The target, a bacterial EthD family reductase: MIRLSVLYPATEGARFDKDYYMANHIPLCREKLGDALRGVSVAFGVSGAAPGSPAPYVCIAHLDFDSVESFQQAFMGAAPALGADLKNYSDIQAVVQVSEVA

The starting design, a 78-residue minibinder: QEEKERKRKEQEEKIEKFFEKKLRKFQELLKRLRRLAEQSSDTEKVAREIVLSLFLFLIEFIQDYTFLIDDLEKEQEQ

Folding the sequences together gives this model.
Amino acid sequence: MIRLSVLYPATEGARFDKDYYMANHIPLCREKLGDALRGVSVAFGVSGAAPGSPAPYVCIAHLDFDSVESFQQAFMGAAPALGADLKNYSDIQAVVQVSEVA
Amino acid sequence: QEEKERKRKEQEEKIEKFFEKKLRKFQELLKRLRRLAEQSSDTEKVAREIVLSLFLFLIEFIQDYTFLIDDLEKEQEQ
């Protein structure tokens, strides 16, 4: 299982439209990535580990695929639409990581 | 008129700097991938790592370019 993680850093003045993301962007991901997308999880930041500290990320999303090849093939078709939608919910440069799920 | 021309030159410089930075990052990525290929005898592992690394570079590029274009469009609406 391959996991694409999209982490949106919490920065001062950053914009992240949670309602648009859940109502529009996530459904767009499901539509464009199709059956290759095995799982989606979205978590919104609440707090950091230190007392009173803010969450380091406003949003963390995980998209799961069976393999690197399945991920790459699905993303090639989806990338233009997903890329064009980024500005509609955020001005944050997300940190992106690919991981192997243990 | 002169203000309009100055703003246009500033946008052209932003675009140029963006591509210069991205090309420099790409050159560094290629150097790392060459070293990986030269140091490893596991050709399948190296091939998978190269393809994944190039793909992740593309994802980051799409994100950064989208925000650059959005910023430039907002400046033109002034």

The site combines a helical stretch of the target, from Val68 to Lys87, with strand residues such as Val96 and Val98 and the loop from Ser90 to Ala94. The binder lays its second helix across it. Binder Leu52, Phe55, Leu56 and Ile59 cover a largely hydrophobic patch, Gln63 and Asp64 hydrogen-bond to the loop, and Phe67 and Asp70 sit near target Leu86 and Lys87. All structures and binding outcomes here are computer predictions, with nothing measured. Each mutant is compared with the parent, meaning the best design so far.

F67V reduces predicted binding. The parent's ring lies against target Leu86, Ser90, Asp91 and Ile92, whereas the mutant cannot be placed reliably. Valine is probably too short to reach across that loop.

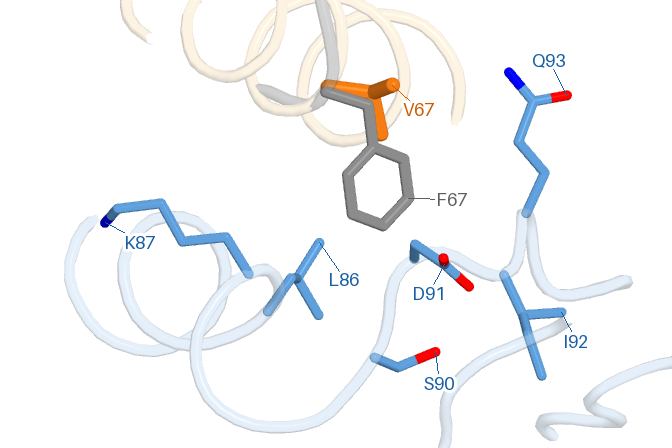
F67V laid onto the parent's pose by target Leu86 and Ser90 to Gln93, with the old side chain gray, the new one orange and target residues blue. Dashes in these pictures mark polar contacts in a single prediction; some don't hold up in repeat predictions, and the text doesn't count them.

With L52F, L56W and I59V together, predicted binding is essentially unchanged. Phe52 adds target Phe71 to its contacts, Trp56 spreads from Val98 onto Leu4, Phe71, Phe75 and Val96, and Val59 trades Val96 for Met76. However, the binder shifts, and its Gln63 loses the hydrogen bond to the backbone of target Ala94. Gains and losses may cancel, and the parent stays.

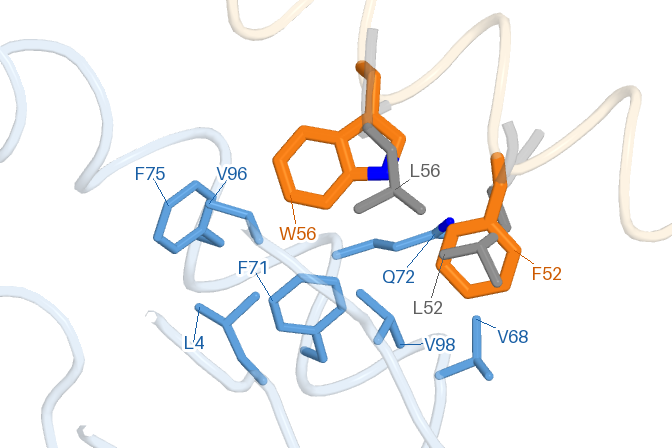
L56W and L52F among target Leu4, Val68, Phe71, Phe75, Val96 and Val98.

The mutant carrying V51A, L52V and Q63I ranks lower. It has no dependable pose. The first two swaps shrink side chains near target Gln72, Val68 and Val98, and the third removes the amide that bonds to Ala94. Any of them could be responsible.

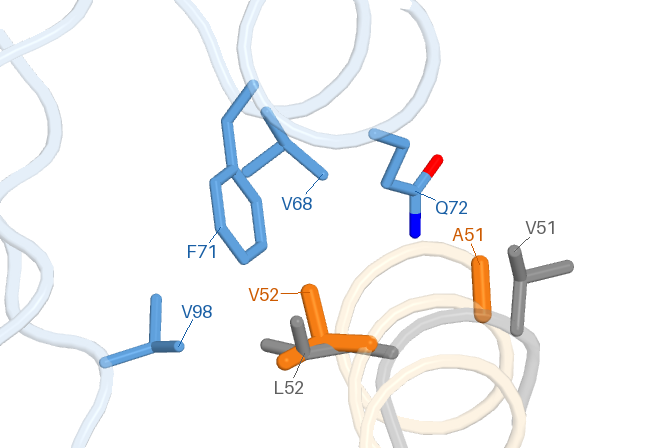
L52V and V51A beside target Val68, Phe71, Gln72 and Val98.

Predicted affinity is lower with D70L. Asp70 rests against target Lys87, and the leucine mutant's placement is uncertain. A polar side chain plausibly suits this charged neighbor better than a hydrocarbon does.

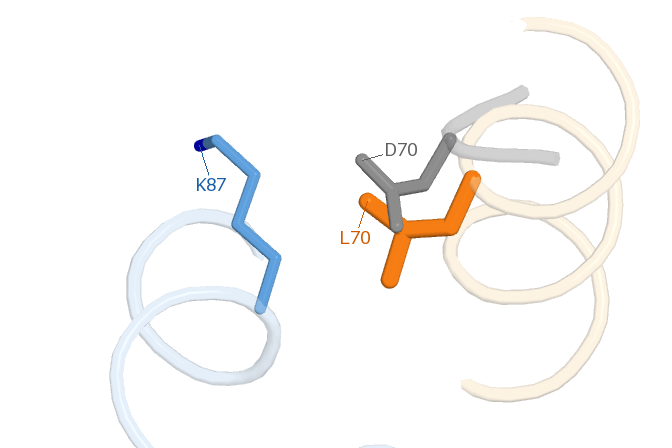
D70L next to target Lys87.

T66K makes the modelled interface deteriorate. Thr66 only grazes target Gly83, and with lysine no trustworthy pose emerges. A long, positive side chain may be awkward so close to the target helix and its Lys87.

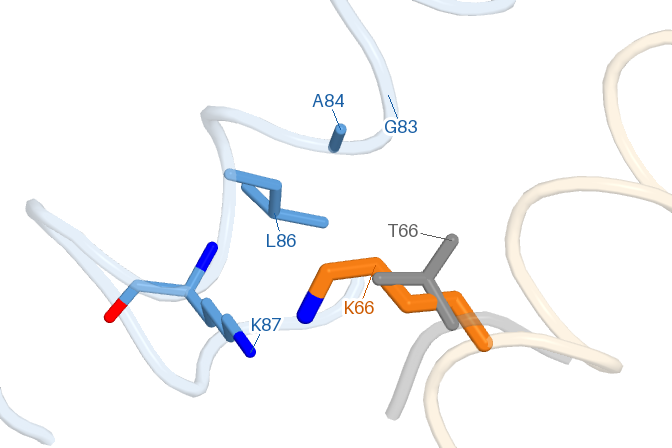
T66K facing target Gly83, Ala84, Leu86 and Lys87.

I59K also reduces predicted binding. Ile59 nestles against target Phe75 and Val96, while the mutant has no clear binding mode. The likely cost is burying a charge on a hydrophobic surface.

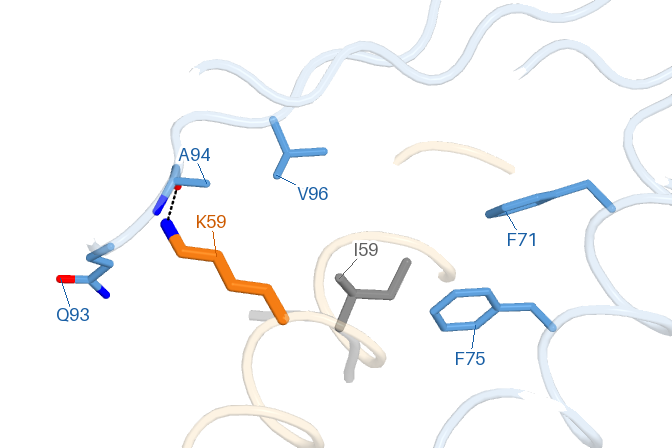
I59K near target Phe71, Phe75 and Val96.

Combining V51T, T66V and F67L improves the modelled interface. Thr51 brushes target Gln72 much as valine did. Val66, which has a methyl in place of threonine's hydroxyl, now meets Ala84 and Lys87. Leu67 keeps Leu86 and Asp91 and exchanges Ser90 and Ile92 for Gln93, so this position can do without a ring. Elsewhere, binder Leu58 reaches target Met76, and binder Lys74 comes near the like-charged target Arg15. The credit cannot be divided, and all three swaps pass into the new parent.

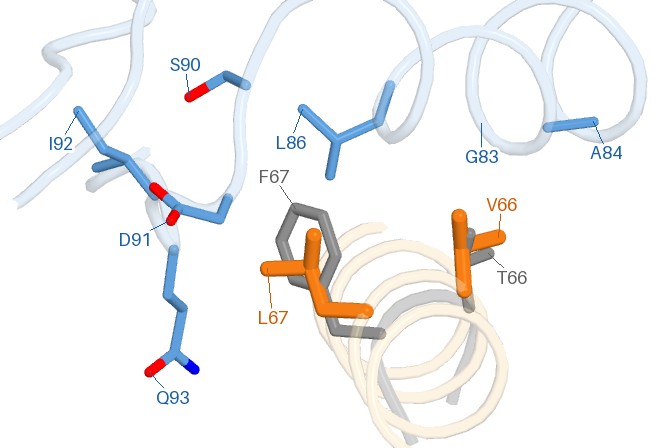
F67L and T66V along target Gly83, Ala84, Leu86 and Ser90 to Gln93.

Predicted affinity is far lower for L58F with E60T and L67I. The parent's Leu58 touches target Met76, Glu60 has no consistent partner, and Leu67 lies on Leu86 and the loop. The mutant cannot be positioned with confidence. Isoleucine branches close to the backbone, as valine does, and might fit poorly at 67, but the other swaps could matter as much.

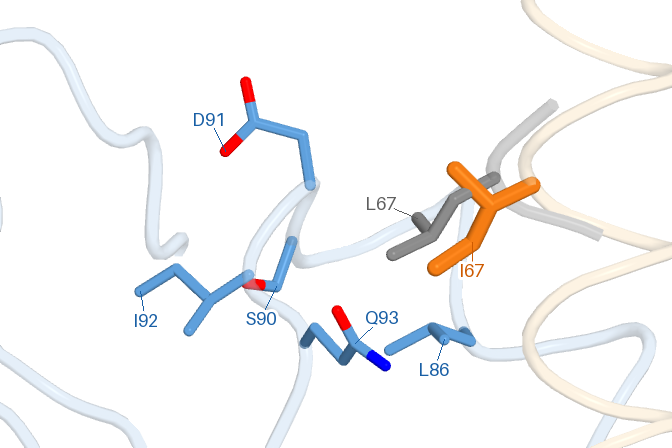
L67I against target Leu86 and Ser90 to Gln93.

R48L, L52F and K74I together rank lower. Leu48 settles on target Val68 where arginine only skimmed Glu69, Phe52 fills in against Ile2, Val68, Phe71 and Val98, and Ile74 removes the like-charge pairing with Arg15. Those changes look helpful, but binder Leu58 loses target Met76, and Val66 loses Ala84 and Lys87. Packing gained at one end of the helix may be paid for further along.

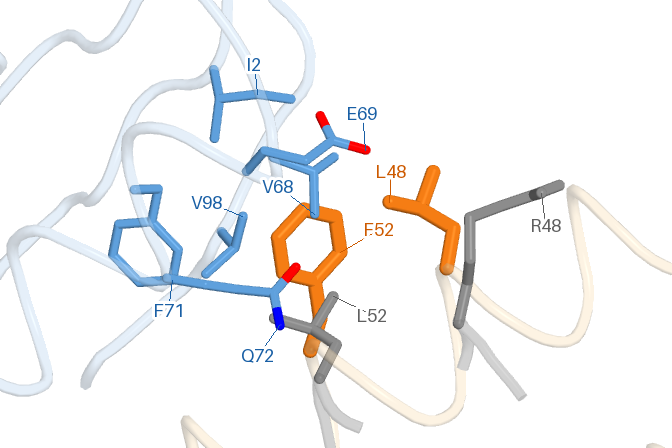
L52F and R48L near target Ile2, Val68, Glu69, Phe71 and Val98.

F55V gives higher predicted affinity. Phe55 spans target Phe71, Gln72, Phe75 and Met76, and valine retains only Phe71 and Gln72. Meanwhile, binder Thr51 and Leu52 close in on target Val68, and Thr51 on Gln72 too, although Val66 lets go of Ala84 and Lys87. The ring may have been propping this part of the helix away from the target. Val55 is carried forward.

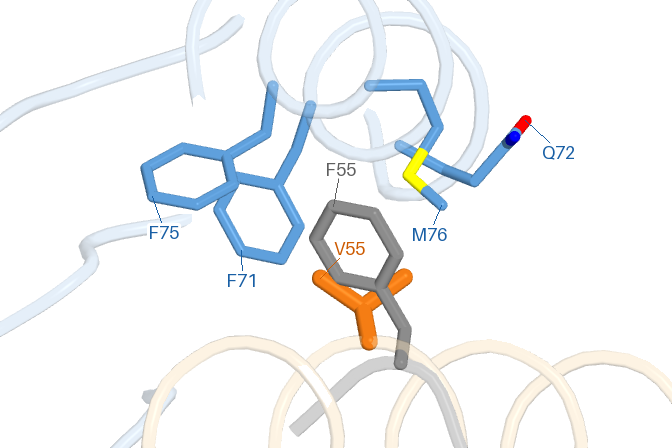
F55V facing target Phe71, Gln72, Phe75 and Met76.

L52F, D64E and D70Q leave predicted binding about the same. Phe52 adds target Ile2, Glu64 preserves the hydrogen bond to Gln93, and Gln70 stays on Lys87 while hydrogen-bonding to Arg15. Binder Ile59 loses target Val96. The new contacts bring no net benefit, so the parent is kept.

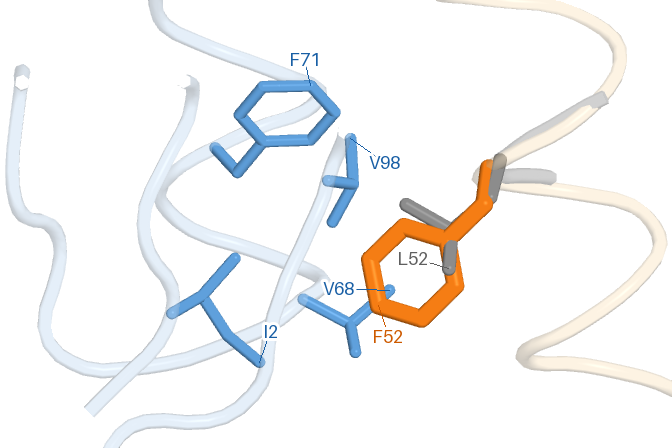
L52F among target Ile2, Val68, Phe71 and Val98.

The modelled interface deteriorates sharply with L58D, D64F and L67P. No reliable pose remains, and each swap is suspect. Aspartate puts a charge beside target Met76, phenylalanine cannot make Asp64's hydrogen bond to Gln93, and proline tends to break a helix, here at a position that contacts Leu86.

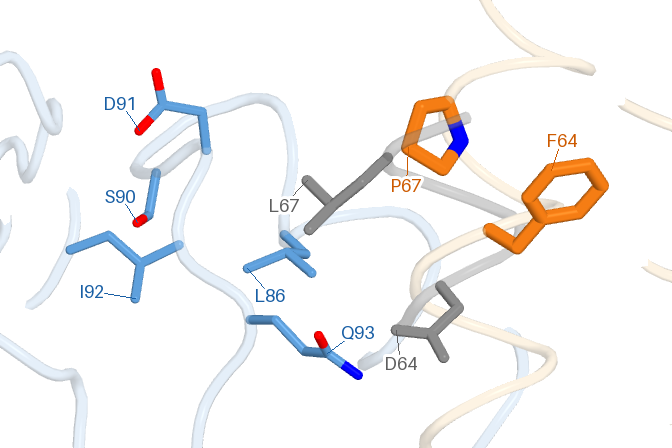
L67P and D64F laid onto the parent's pose, by target Leu86 and Ser90 to Gln93.

I62V lowers predicted affinity. Isoleucine touches target Ala79 and Gly83, while valine reaches only Gly83. Such small target residues probably leave a hollow that needs the extra carbon.

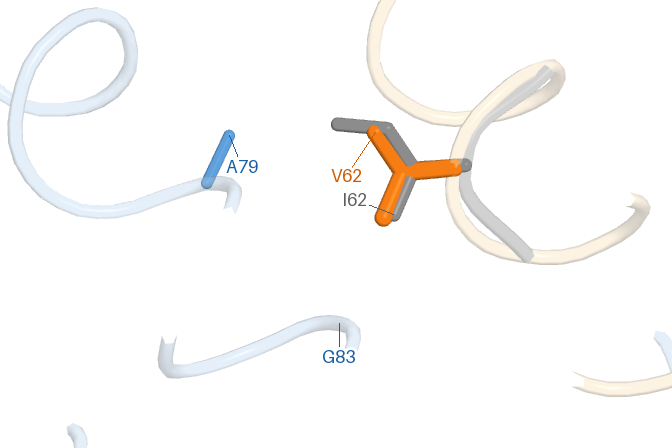
I62V opposite target Ala79 and Gly83.

Predicted binding is improved by L52I. Isoleucine holds on to target Val68 and Val98 but gives up Phe71. Binder Arg48 now forms a salt bridge with target Glu100, while Ile59 slips off Val96. The altered shape may seat the helix in a way that favors that charge pair. This mutant becomes the parent.

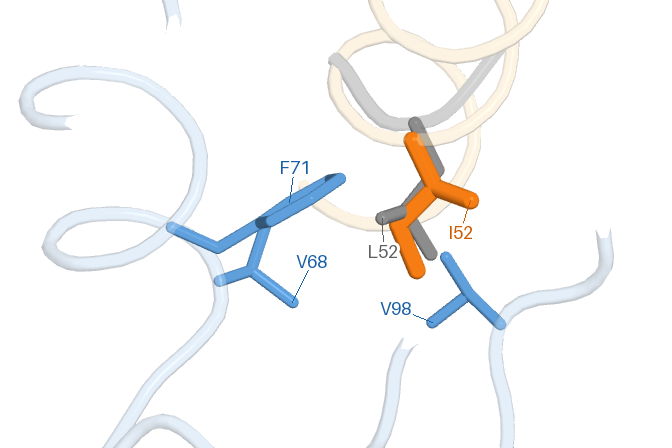
L52I beside target Val68, Phe71 and Val98.

K14E ranks about level with the parent. The position is on the binder's first helix, and neither side chain keeps in contact with the target, which likely explains why reversing the charge matters so little. Lys14 stays.

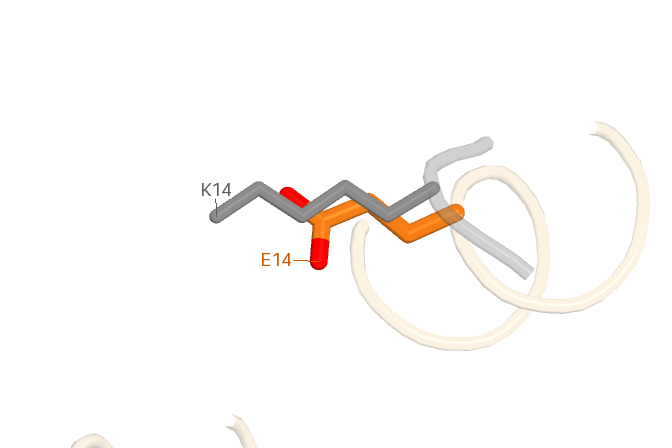
K14E, with no target residue close enough to draw.

With I59T, predicted binding is greatly reduced. In this parent Ile59 contacts target Leu4 and Phe75, and threonine keeps only Phe75. As with lysine earlier, a polar group seems unwelcome on this greasy patch.

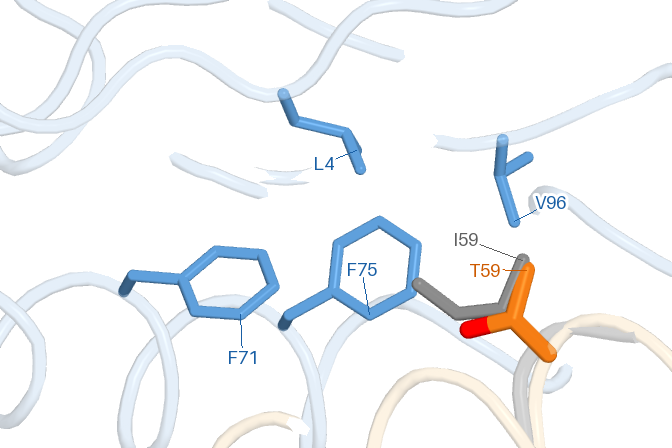
I59T near target Leu4, Phe71, Phe75 and Val96.

The L58R mutant ranks higher. By now Leu58 has no persistent target contact, whereas arginine lies along target Met76 and hydrogen-bonds to the backbone of Phe75 and Met76. Its long chain and donor-rich tip appear well suited to reaching backbone carbonyls. Binder Gln63 and Val66 also pick up target Leu86 and Lys87 respectively, though Ile59 loses Leu4. Arg58 is kept.

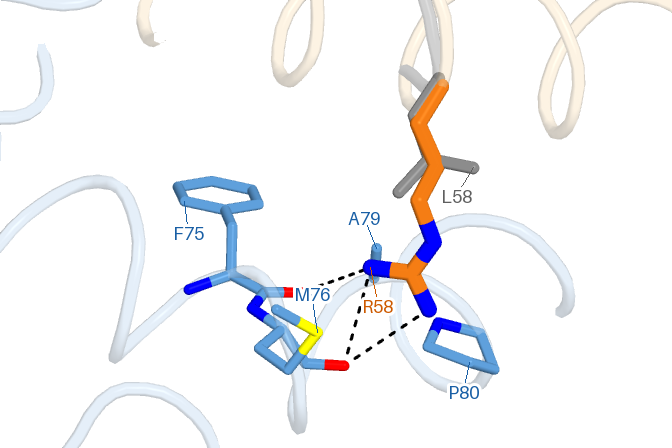
L58R alongside target Phe75, Met76, Ala79 and Pro80.

That mutant is the best design overall. It carries V51T, L52I, F55V, L58R, T66V and F67L, ranks far higher than the start and has a confidently predicted interface.

Its sequence: QEEKERKRKEQEEKIEKFFEKKLRKFQELLKRLRRLAEQSSDTEKVAREITISLVLFRIEFIQDYVLLIDDLEKEQEQ

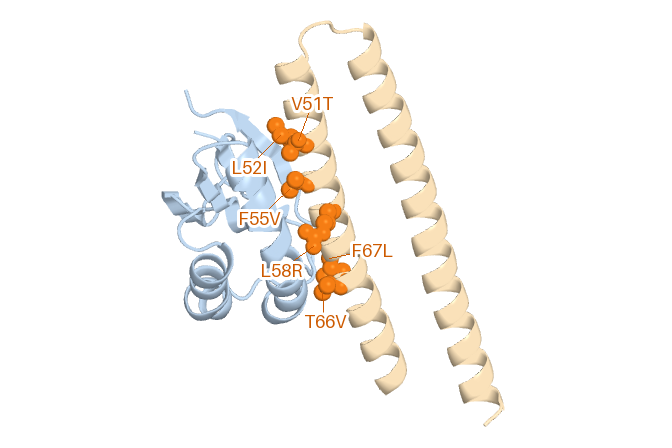
The whole final complex, with the target pale blue, the binder pale orange and side chains that differ from the start as orange spheres.

For this target, the predictions favor a helix with compact aliphatic side chains along its contact face. In binder numbering, that means isoleucine at 52 against target Val68 and Val98, valine at 55 against Phe71 and Gln72, isoleucine at 59 on Phe75, and isoleucine at 62 over Ala79 and Gly83. Leu56 covers target Val96 and Val98. Thr51, Val66 and Leu67 are favored as a set, with Leu67 on target Leu86 and the loop.

Around that core, the modelled interface favors polar side chains with definite partners. Binder Arg58 bonds to the backbone of target Phe75 and Met76, and Asp70 lies beside Lys87. Arg48 pairs with target Glu100, Gln63 with the Ala94 backbone and Asp64 with Gln93, although none of these three is changed on its own.

The predictions argue against lysine or threonine at binder position 59, valine at 62 or 67, lysine at 66 and leucine at 70. Added bulk is no sure route either: mutants with new aromatics at 52 or 56 make more local contacts without ranking higher.